# Reading a minibinder interface on acetyl-CoA synthetase

A phenylalanine on one of the target's helices presents its ring to the binder, beside a proline-glycine loop and a pair of arginines. The target is the alpha domain of ADP-forming acetyl coenzyme A synthetase from Peptoniphilus, and the binder is a 64-residue miniprotein that meets it mainly through helix 2 and nearby loops.

Target sequence: MDALEMLKEKNWAVIGASIDKSKFSYKIPKILKEKGYKVYLINPKYDEIEGQKVYNNLEEVPGKIDAIDMIVNPKFAKGYLEEAKQLGIKNIFFQPGSFDKSLEKILEDNNFNVVNDCVYRRLNE

Starting binder: MTELEKLLAVFERVGQPSRGVRTVEDALVWLEHFHELNPDLSPDDRKAVEDGIAAAEQWLKENQ

Here is the predicted structure of the unmutated complex.
């Protein structure tokens, strides 16, 4: 599965969303929404970003999630991957820098569909 | 070596996947993401990433 194939899914959770306009974790939810995707924002640091609700975790999201955009340091990713497994979410899109070797076992053991690419670059092509 | 080939070597150095990187602009964006998400890199790896960002920025300026 490549980036463009996964981006055919319409309902996304962005892990690590940020209020900081200079960060990709702000820019990516913005471009996804502009392109017509349904976007849920996940970051325990925030209750809202620019009037949009931010959830503490995936379980709290009140709608369908087809794919996860992972925008956190790899050391925080395992907990979200365990939640994704429990919720039956199989599509994981890793932004550059959010993946490393420590995640290989949980990804292999749970049959996730994994993409390592950049949403920002693919949607701005 | 092309500029893109030099930048791809940075990803190998830091053990990061680079499959989607097709252009110098892609490489810059990938390095910026990595730098942003990994504040605790070793000094040598941090310098390699920062030097890559600077090189990509300069190359794009010269080739625009």
């Amino acid at each position: 599965m490549d980036a463009l194939e996964m981006l055919k899914e319409k309902n996304w959770a962005v892990i690590g969303a940020s209020i900081d306009k200079s960060k990709f974790s702000y820019k990516i939810p913005k471009i996804l929404k502009e392109k017509g995707y349904k976007v849920y924002l996940i970051n325990p640091k925030y209750d809202e970003i620019e009037g949009q609700k931010v959830y503490n975790n995936l379980e709290e999201v009140p709608g369908k999630i087809d794919a996860i955009d992972m925008i956190v340091n790899p050391k925080f990713a395992k907990g979200y991957l365990e939640e994704a497994k429990q919720l039956g979410i199989k599509n994981i899109f890793f932004q550059p820098g959010s993946f490393d070797k420590s995640l290989e076992k949980i990804l292999e053991d749970n049959n996730f569909n994994v993409v390592n690419d950049c949403v920002y670059r693919r949607l701005n092509e | 070596m092309t500029e893109l080939e030099k930048l791809l070597a940075v990803f190998e150095r830091v053990g990061q996947p680079s499959r989607g990187v097709r252009t110098v602009e892609d490489a810059l964006v990938w390095l910026e993401h990595f730098h942003e998400l990994n504040p605790d890199l070793s000094p040598d790896d941090r310098k390699a990433v920062e030097d890559g960002i600077a090189a990509a920025e300069q190359w794009l300026k010269e080739n625009q």

All structures and outcomes here are computed, and none has been checked by experiment. Each variant is made from the working design, the best so far, and compared with it. Replacements are always in the binder and are kept only when the prediction improves.

## p.Trp30Tyr

Trp30, in helix 2, rests against the target's Pro96, Asp117, Cys118 and Arg121. Predicted affinity for the tyrosine variant goes up, and it becomes the working design.

Tyr30 gives up Arg121 but hydrogen-bonds to Asp117, while binder His33 gains a hydrogen bond to target Gln95. A hydroxyl-bearing ring plausibly suits a nonpolar patch edged by a carboxylate.

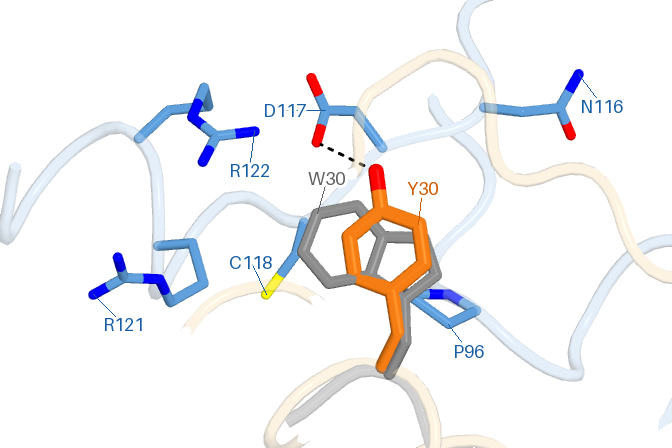
The p.Trp30Tyr site, with the old side chain gray, the new one orange, and target residues including Pro96, Asp117 and Cys118 blue. Here and below, any dashes link polar atoms that lie close in one sampled model; a bond that most other predictions lack is treated as absent in the text.

## p.Glu12Lys

This replacement reverses the charge of Glu12, a helix 1 residue with no lasting target contact. Modelled binding holds steady. Lys12 also stays clear of the target, which probably explains the indifference.

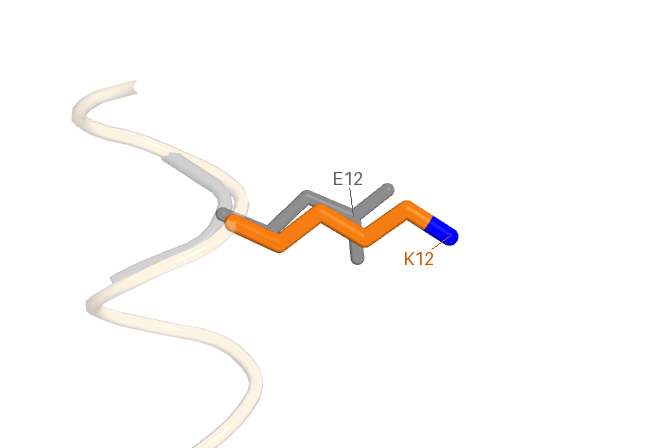
The p.Glu12Lys site, with no target residue near enough to draw.

## p.Phe34Trp/p.Leu37Ile

In helix 2, Phe34 touches target Gly97, while Leu37 nestles among target Ile71, Val72, Gly97 and Ser98 and hydrogen-bonds through its backbone to Asn73. Judged against the working design, this variant's predicted hold is looser.

Trp34 still meets Gly97. Ile37 touches Ile71, Asn73 and Gly97 but loses Val72, Ser98 and the hydrogen bond. Branching nearer the backbone may spoil the fit, though neither replacement is tested alone.

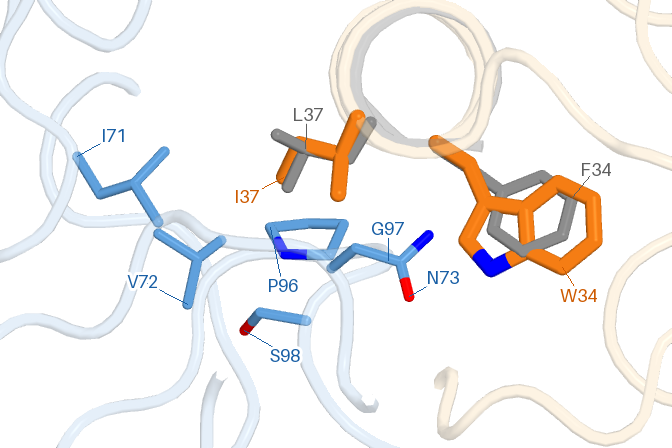
The p.Phe34Trp/p.Leu37Ile pair beside target Ile71 to Asn73 and Pro96 to Ser98.

## p.Asn38Ile

Asn38, in the loop after helix 2, hydrogen-bonds to target Asn73 and the backbone of Gly97. With isoleucine here, predicted affinity goes down.

Ile38 merely leans on Gly97, and the hydrogen bonds from binder His33 and Leu37 also disappear, although Phe34 reaches target Pro96. A hydrocarbon side chain apparently cannot stand in for the amide among these polar partners.

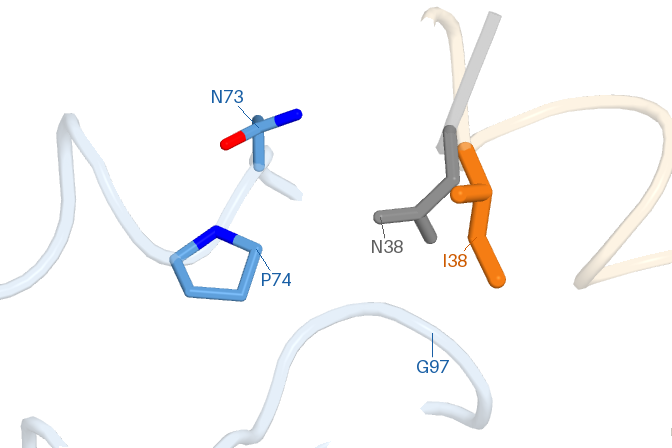
The p.Asn38Ile site with target Asn73, Pro74 and Gly97.

## p.Glu36Phe

Glu36, in helix 2, lies against target Lys23 and hydrogen-bonds to the backbone of Phe24, the helical phenylalanine. With this replacement, binding drops in the model.

Phe36 keeps the Lys23 contact but cannot make the hydrogen bond, and binder Glu32 parts from Phe24. Losing that polar attachment is the likely cost.

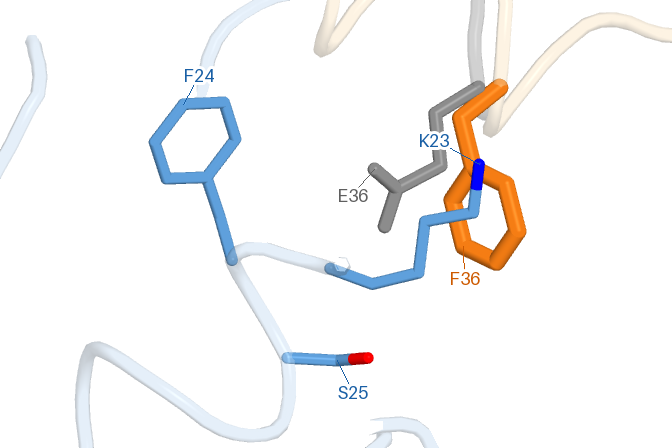
The p.Glu36Phe site with target Lys23, Phe24 and Ser25.

## p.Gln16Leu/p.Gly20Ala

In the loop before helix 2, Gln16 hydrogen-bonds to the target backbone at Gly97 and Phe99, and the Gly20 backbone bonds to target Arg122. The variant's predicted hold is firmer, so both replacements are kept.

Leu16 trades its hydrogen bonds for contact with target Pro96, while Ala20 keeps the Arg122 bond and adds contact with Asp117. Extra packing or a less flexible loop could be responsible, and the credit cannot be divided.

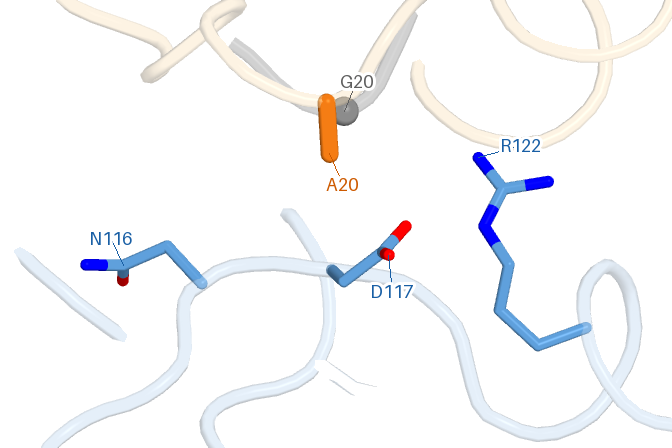
The p.Gly20Ala site with target Asn116, Asp117 and Arg122.

## p.Leu37Ser

Leu37 bridges two target loops, one carrying Ile71 and the other Gly97. Predicted affinity for the serine variant goes down.

Ser37 only grazes target Pro96. Binder Asn38 loses both hydrogen bonds, and His33 leaves target Cys118. Serine is probably too small to fill the space and keep its neighbors seated.

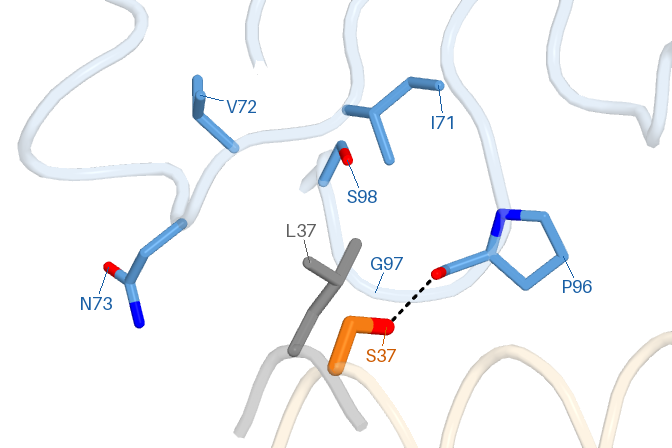
The p.Leu37Ser site with target Ile71 to Asn73 and Pro96 to Ser98.

## p.Leu37Pro

The same bridging leucine now becomes proline. Computed binding drops.

Pro37 retains target Val72, Gly97 and the bond to Asn73, but misses Ile71 and Ser98. Its shorter reach is a likely cause, and proline may also strain the end of the helix.

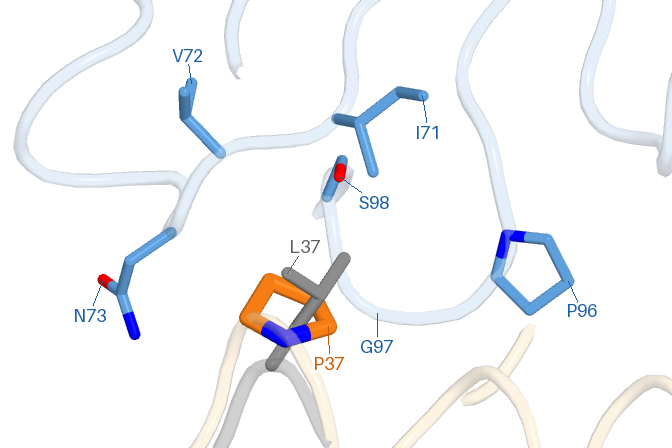
The p.Leu37Pro site with target residues including Ile71, Val72, Asn73 and Gly97.

## p.Tyr30Trp

Tyr30, which touches target Pro96, Asp117 and Cys118 and hydrogen-bonds to Asp117, reverts to tryptophan. The predicted hold is neither firmer nor looser, so tyrosine stays.

Trp30 recovers target Arg121, while the hydrogen bonds to Asp117 and Gln95 vanish. Tyrosine's earlier advantage does not reappear, perhaps because the binder loop has since changed. The worth of a hydrogen bond can depend on its surroundings.

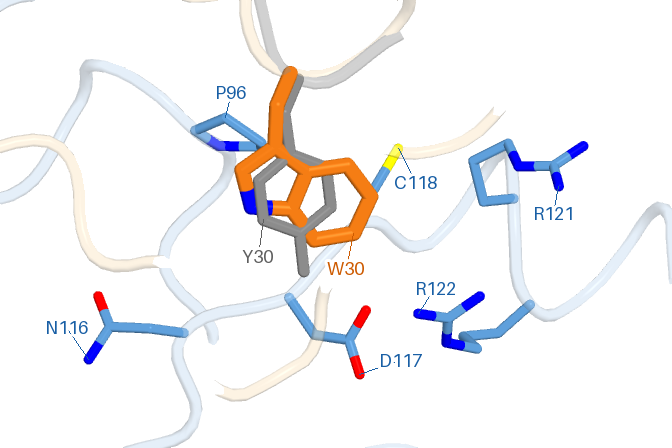
The p.Tyr30Trp site with target residues including Pro96, Asp117, Cys118 and Arg121.

## p.Asp26Ala

Asp26, in helix 2, forms salt bridges with target Arg121 and Arg122, close to the like-charged Glu125. Predicted affinity for the alanine variant goes down sharply.

Ala26 touches Arg121 without pairing with its charge, and binder Ala20 loses target Asp117 and Arg122. The carboxylate seems to organize this whole corner, outweighing any repulsion from Glu125.

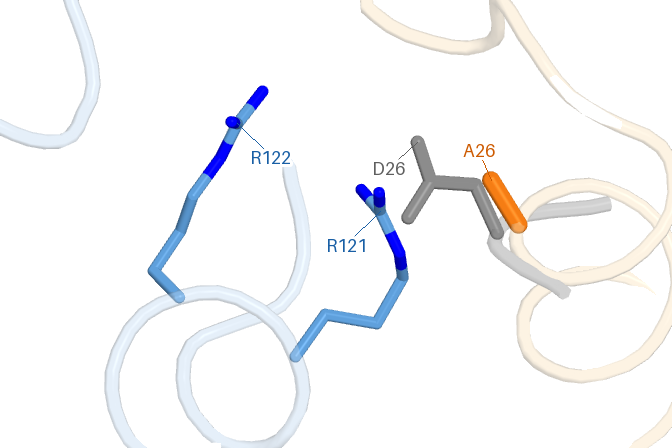
The p.Asp26Ala site with target Arg121 and Arg122.

## p.Phe34Gln

Phe34, whose ring lies on target Gly97, becomes a polar glutamine. Binding holds steady in the model.

Gln34 just brushes target Pro96 and Gly97, and contacts elsewhere with target Phe99 and Gln95 lapse. The ring appears to contribute little.

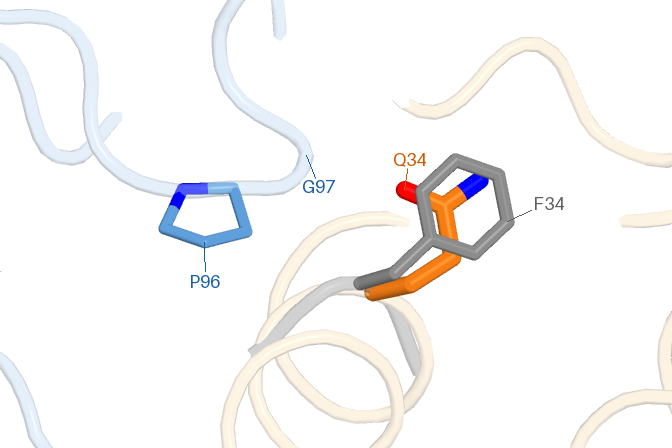
The p.Phe34Gln site with target Pro96 and Gly97.

## p.Ala20Lys/p.Leu37Gln

Ala20 meets target Asp117 and Arg122, while Leu37 spans the two target loops. This variant's predicted hold is far looser.

Lys20 keeps alanine's contacts. Gln37 loses Ser98 but adds a hydrogen bond to the Asn73 backbone, and binder Pro17 leaves target Phe99 and Asn116. A positive charge near Arg122 or an amide in a nonpolar niche could each be costly, but their effects cannot be separated here.

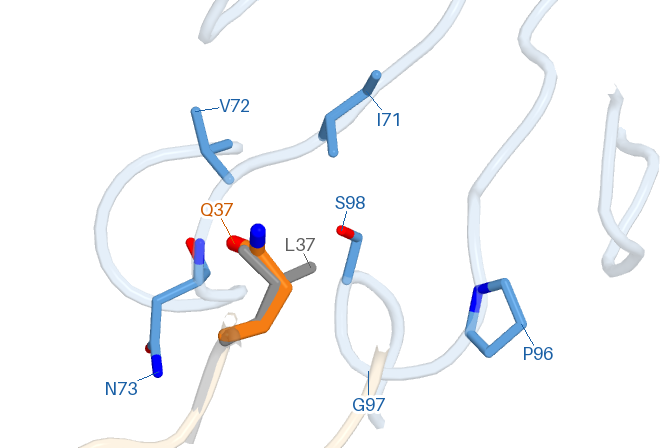
The p.Leu37Gln site with target Ile71 to Asn73 and Pro96 to Ser98.

## p.Pro17Asn

Loop residue Pro17 sits against target Phe99 and Asn116. Predicted affinity for the asparagine variant stays about the same. Asn17 keeps only Asn116, suggesting that the Phe99 contact is dispensable.

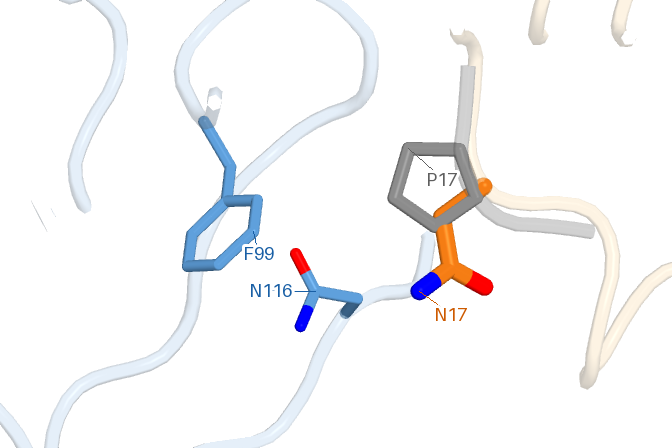
The p.Pro17Asn site with target Phe99 and Asn116.

## p.Pro17Thr/p.Glu36Ile

Pro17, on target Phe99 and Asn116, changes together with Glu36, the partner of target Lys23 and the Phe24 backbone. Modelled binding drops.

Thr17 keeps only Asn116, and Ile36 scarcely reaches Lys23 and makes no hydrogen bond. The earlier single replacements point toward position 36, although threonine is not tested alone.

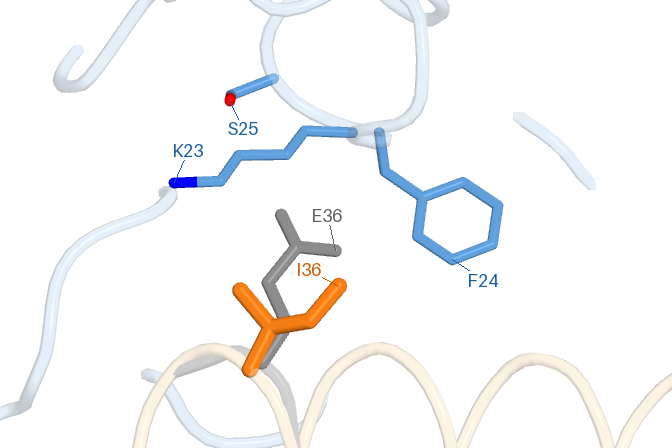
The p.Glu36Ile site with target Lys23, Phe24 and Ser25.

## p.Asp40Glu

Loop residue Asp40 has only a glancing contact with target Lys75 in the working design. With glutamate, the predicted hold is essentially unchanged.

The longer side chain forms a salt bridge with Lys75. Such a pair may earn little if water competes for both charges.

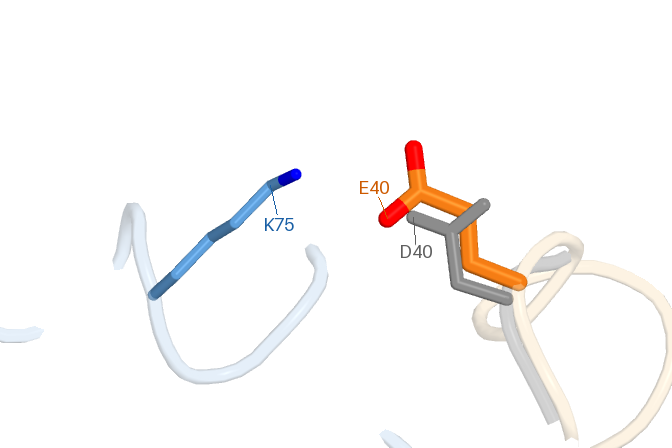
The p.Asp40Glu site with target Lys75.

## p.His33Ile

His33, in helix 2, contacts target Phe24, Gln95, Pro96 and Cys118, with a hydrogen bond to Gln95. Predicted affinity for the isoleucine variant goes up, and it becomes the working design.

Ile33 touches just Phe24 and Pro96, but binder Glu36 now settles against Phe24 and hydrogen-bonds to the backbone and side chain of target Ser25. A nonpolar residue probably suits the two rings and lets its neighbor seat better.

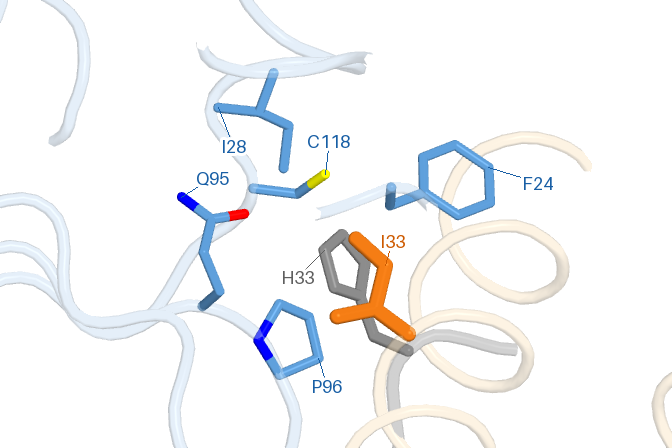
The p.His33Ile site with target Phe24, Ile28, Gln95, Pro96 and Cys118.

## p.Leu16Thr

Leu16 reaches from its loop to target Pro96. With threonine, computed binding holds steady.

Thr16 hydrogen-bonds to the backbone of target Gly97, and binder Phe34 picks up Pro96. These contacts may offset the one lost.

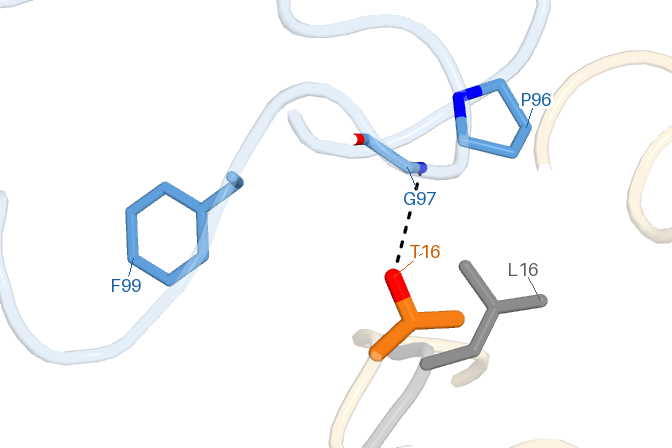
The p.Leu16Thr site with target Pro96, Gly97 and Phe99.

## p.Ile33Lys

Ile33 lies against target Phe24 and Pro96. The lysine variant's predicted hold is far looser.

Lys33 touches the same residues, but binder Glu32 and Glu36 both lose Phe24, including Glu36's hydrogen bond to its backbone. Placing a charge on this nonpolar patch is the likely penalty.

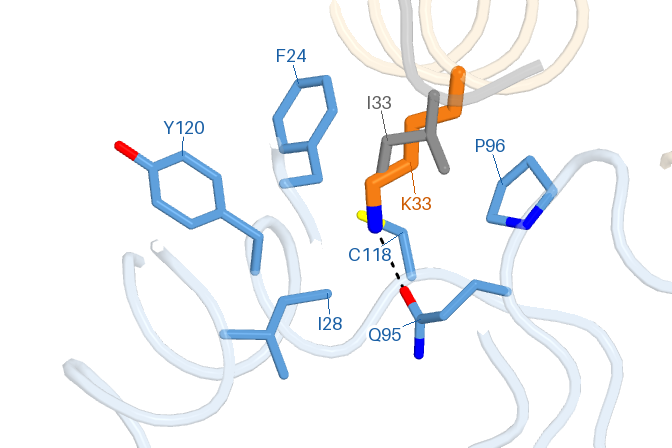
The p.Ile33Lys site with target residues including Phe24, Pro96 and Tyr120.

## The resulting design: p.Gln16Leu/p.Gly20Ala/p.Trp30Tyr/p.His33Ile

The best design is predicted to bind far better than the starting one, and its interface is modelled with confidence.

Final binder: MTELEKLLAVFERVGLPSRAVRTVEDALVYLEIFHELNPDLSPDDRKAVEDGIAAAEQWLKENQ

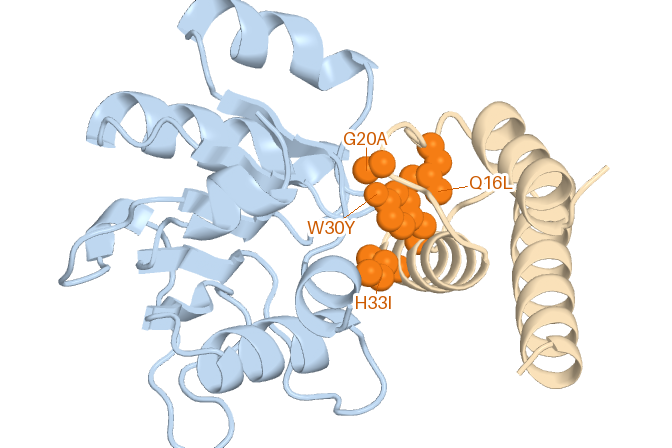
The final complex, with the target pale blue, the binder pale orange, and side chains that differ from the start as orange spheres.

## What this target wants

The predictions favor a binder helix that matches each target patch in turn. They call for aspartate at position 26 against Arg121 and Arg122, isoleucine at 33 against Phe24 and Pro96, and leucine at 37 between the Ile71 and Gly97 loops. Glutamate at 36 and asparagine at 38 supply hydrogen bonds to the target's backbone and side chains. An aromatic residue fits at 30, with tyrosine ahead in only one of two comparisons. Leucine at 16 and alanine at 20 help as a pair, though threonine serves about as well at 16.

Binder positions 12, 17, 34 and 40 tolerate the single replacements tried. The predictions argue against removing the charge at 26, putting lysine at 33, making 36 or 38 hydrophobic, or exchanging Leu37 for a shorter side chain.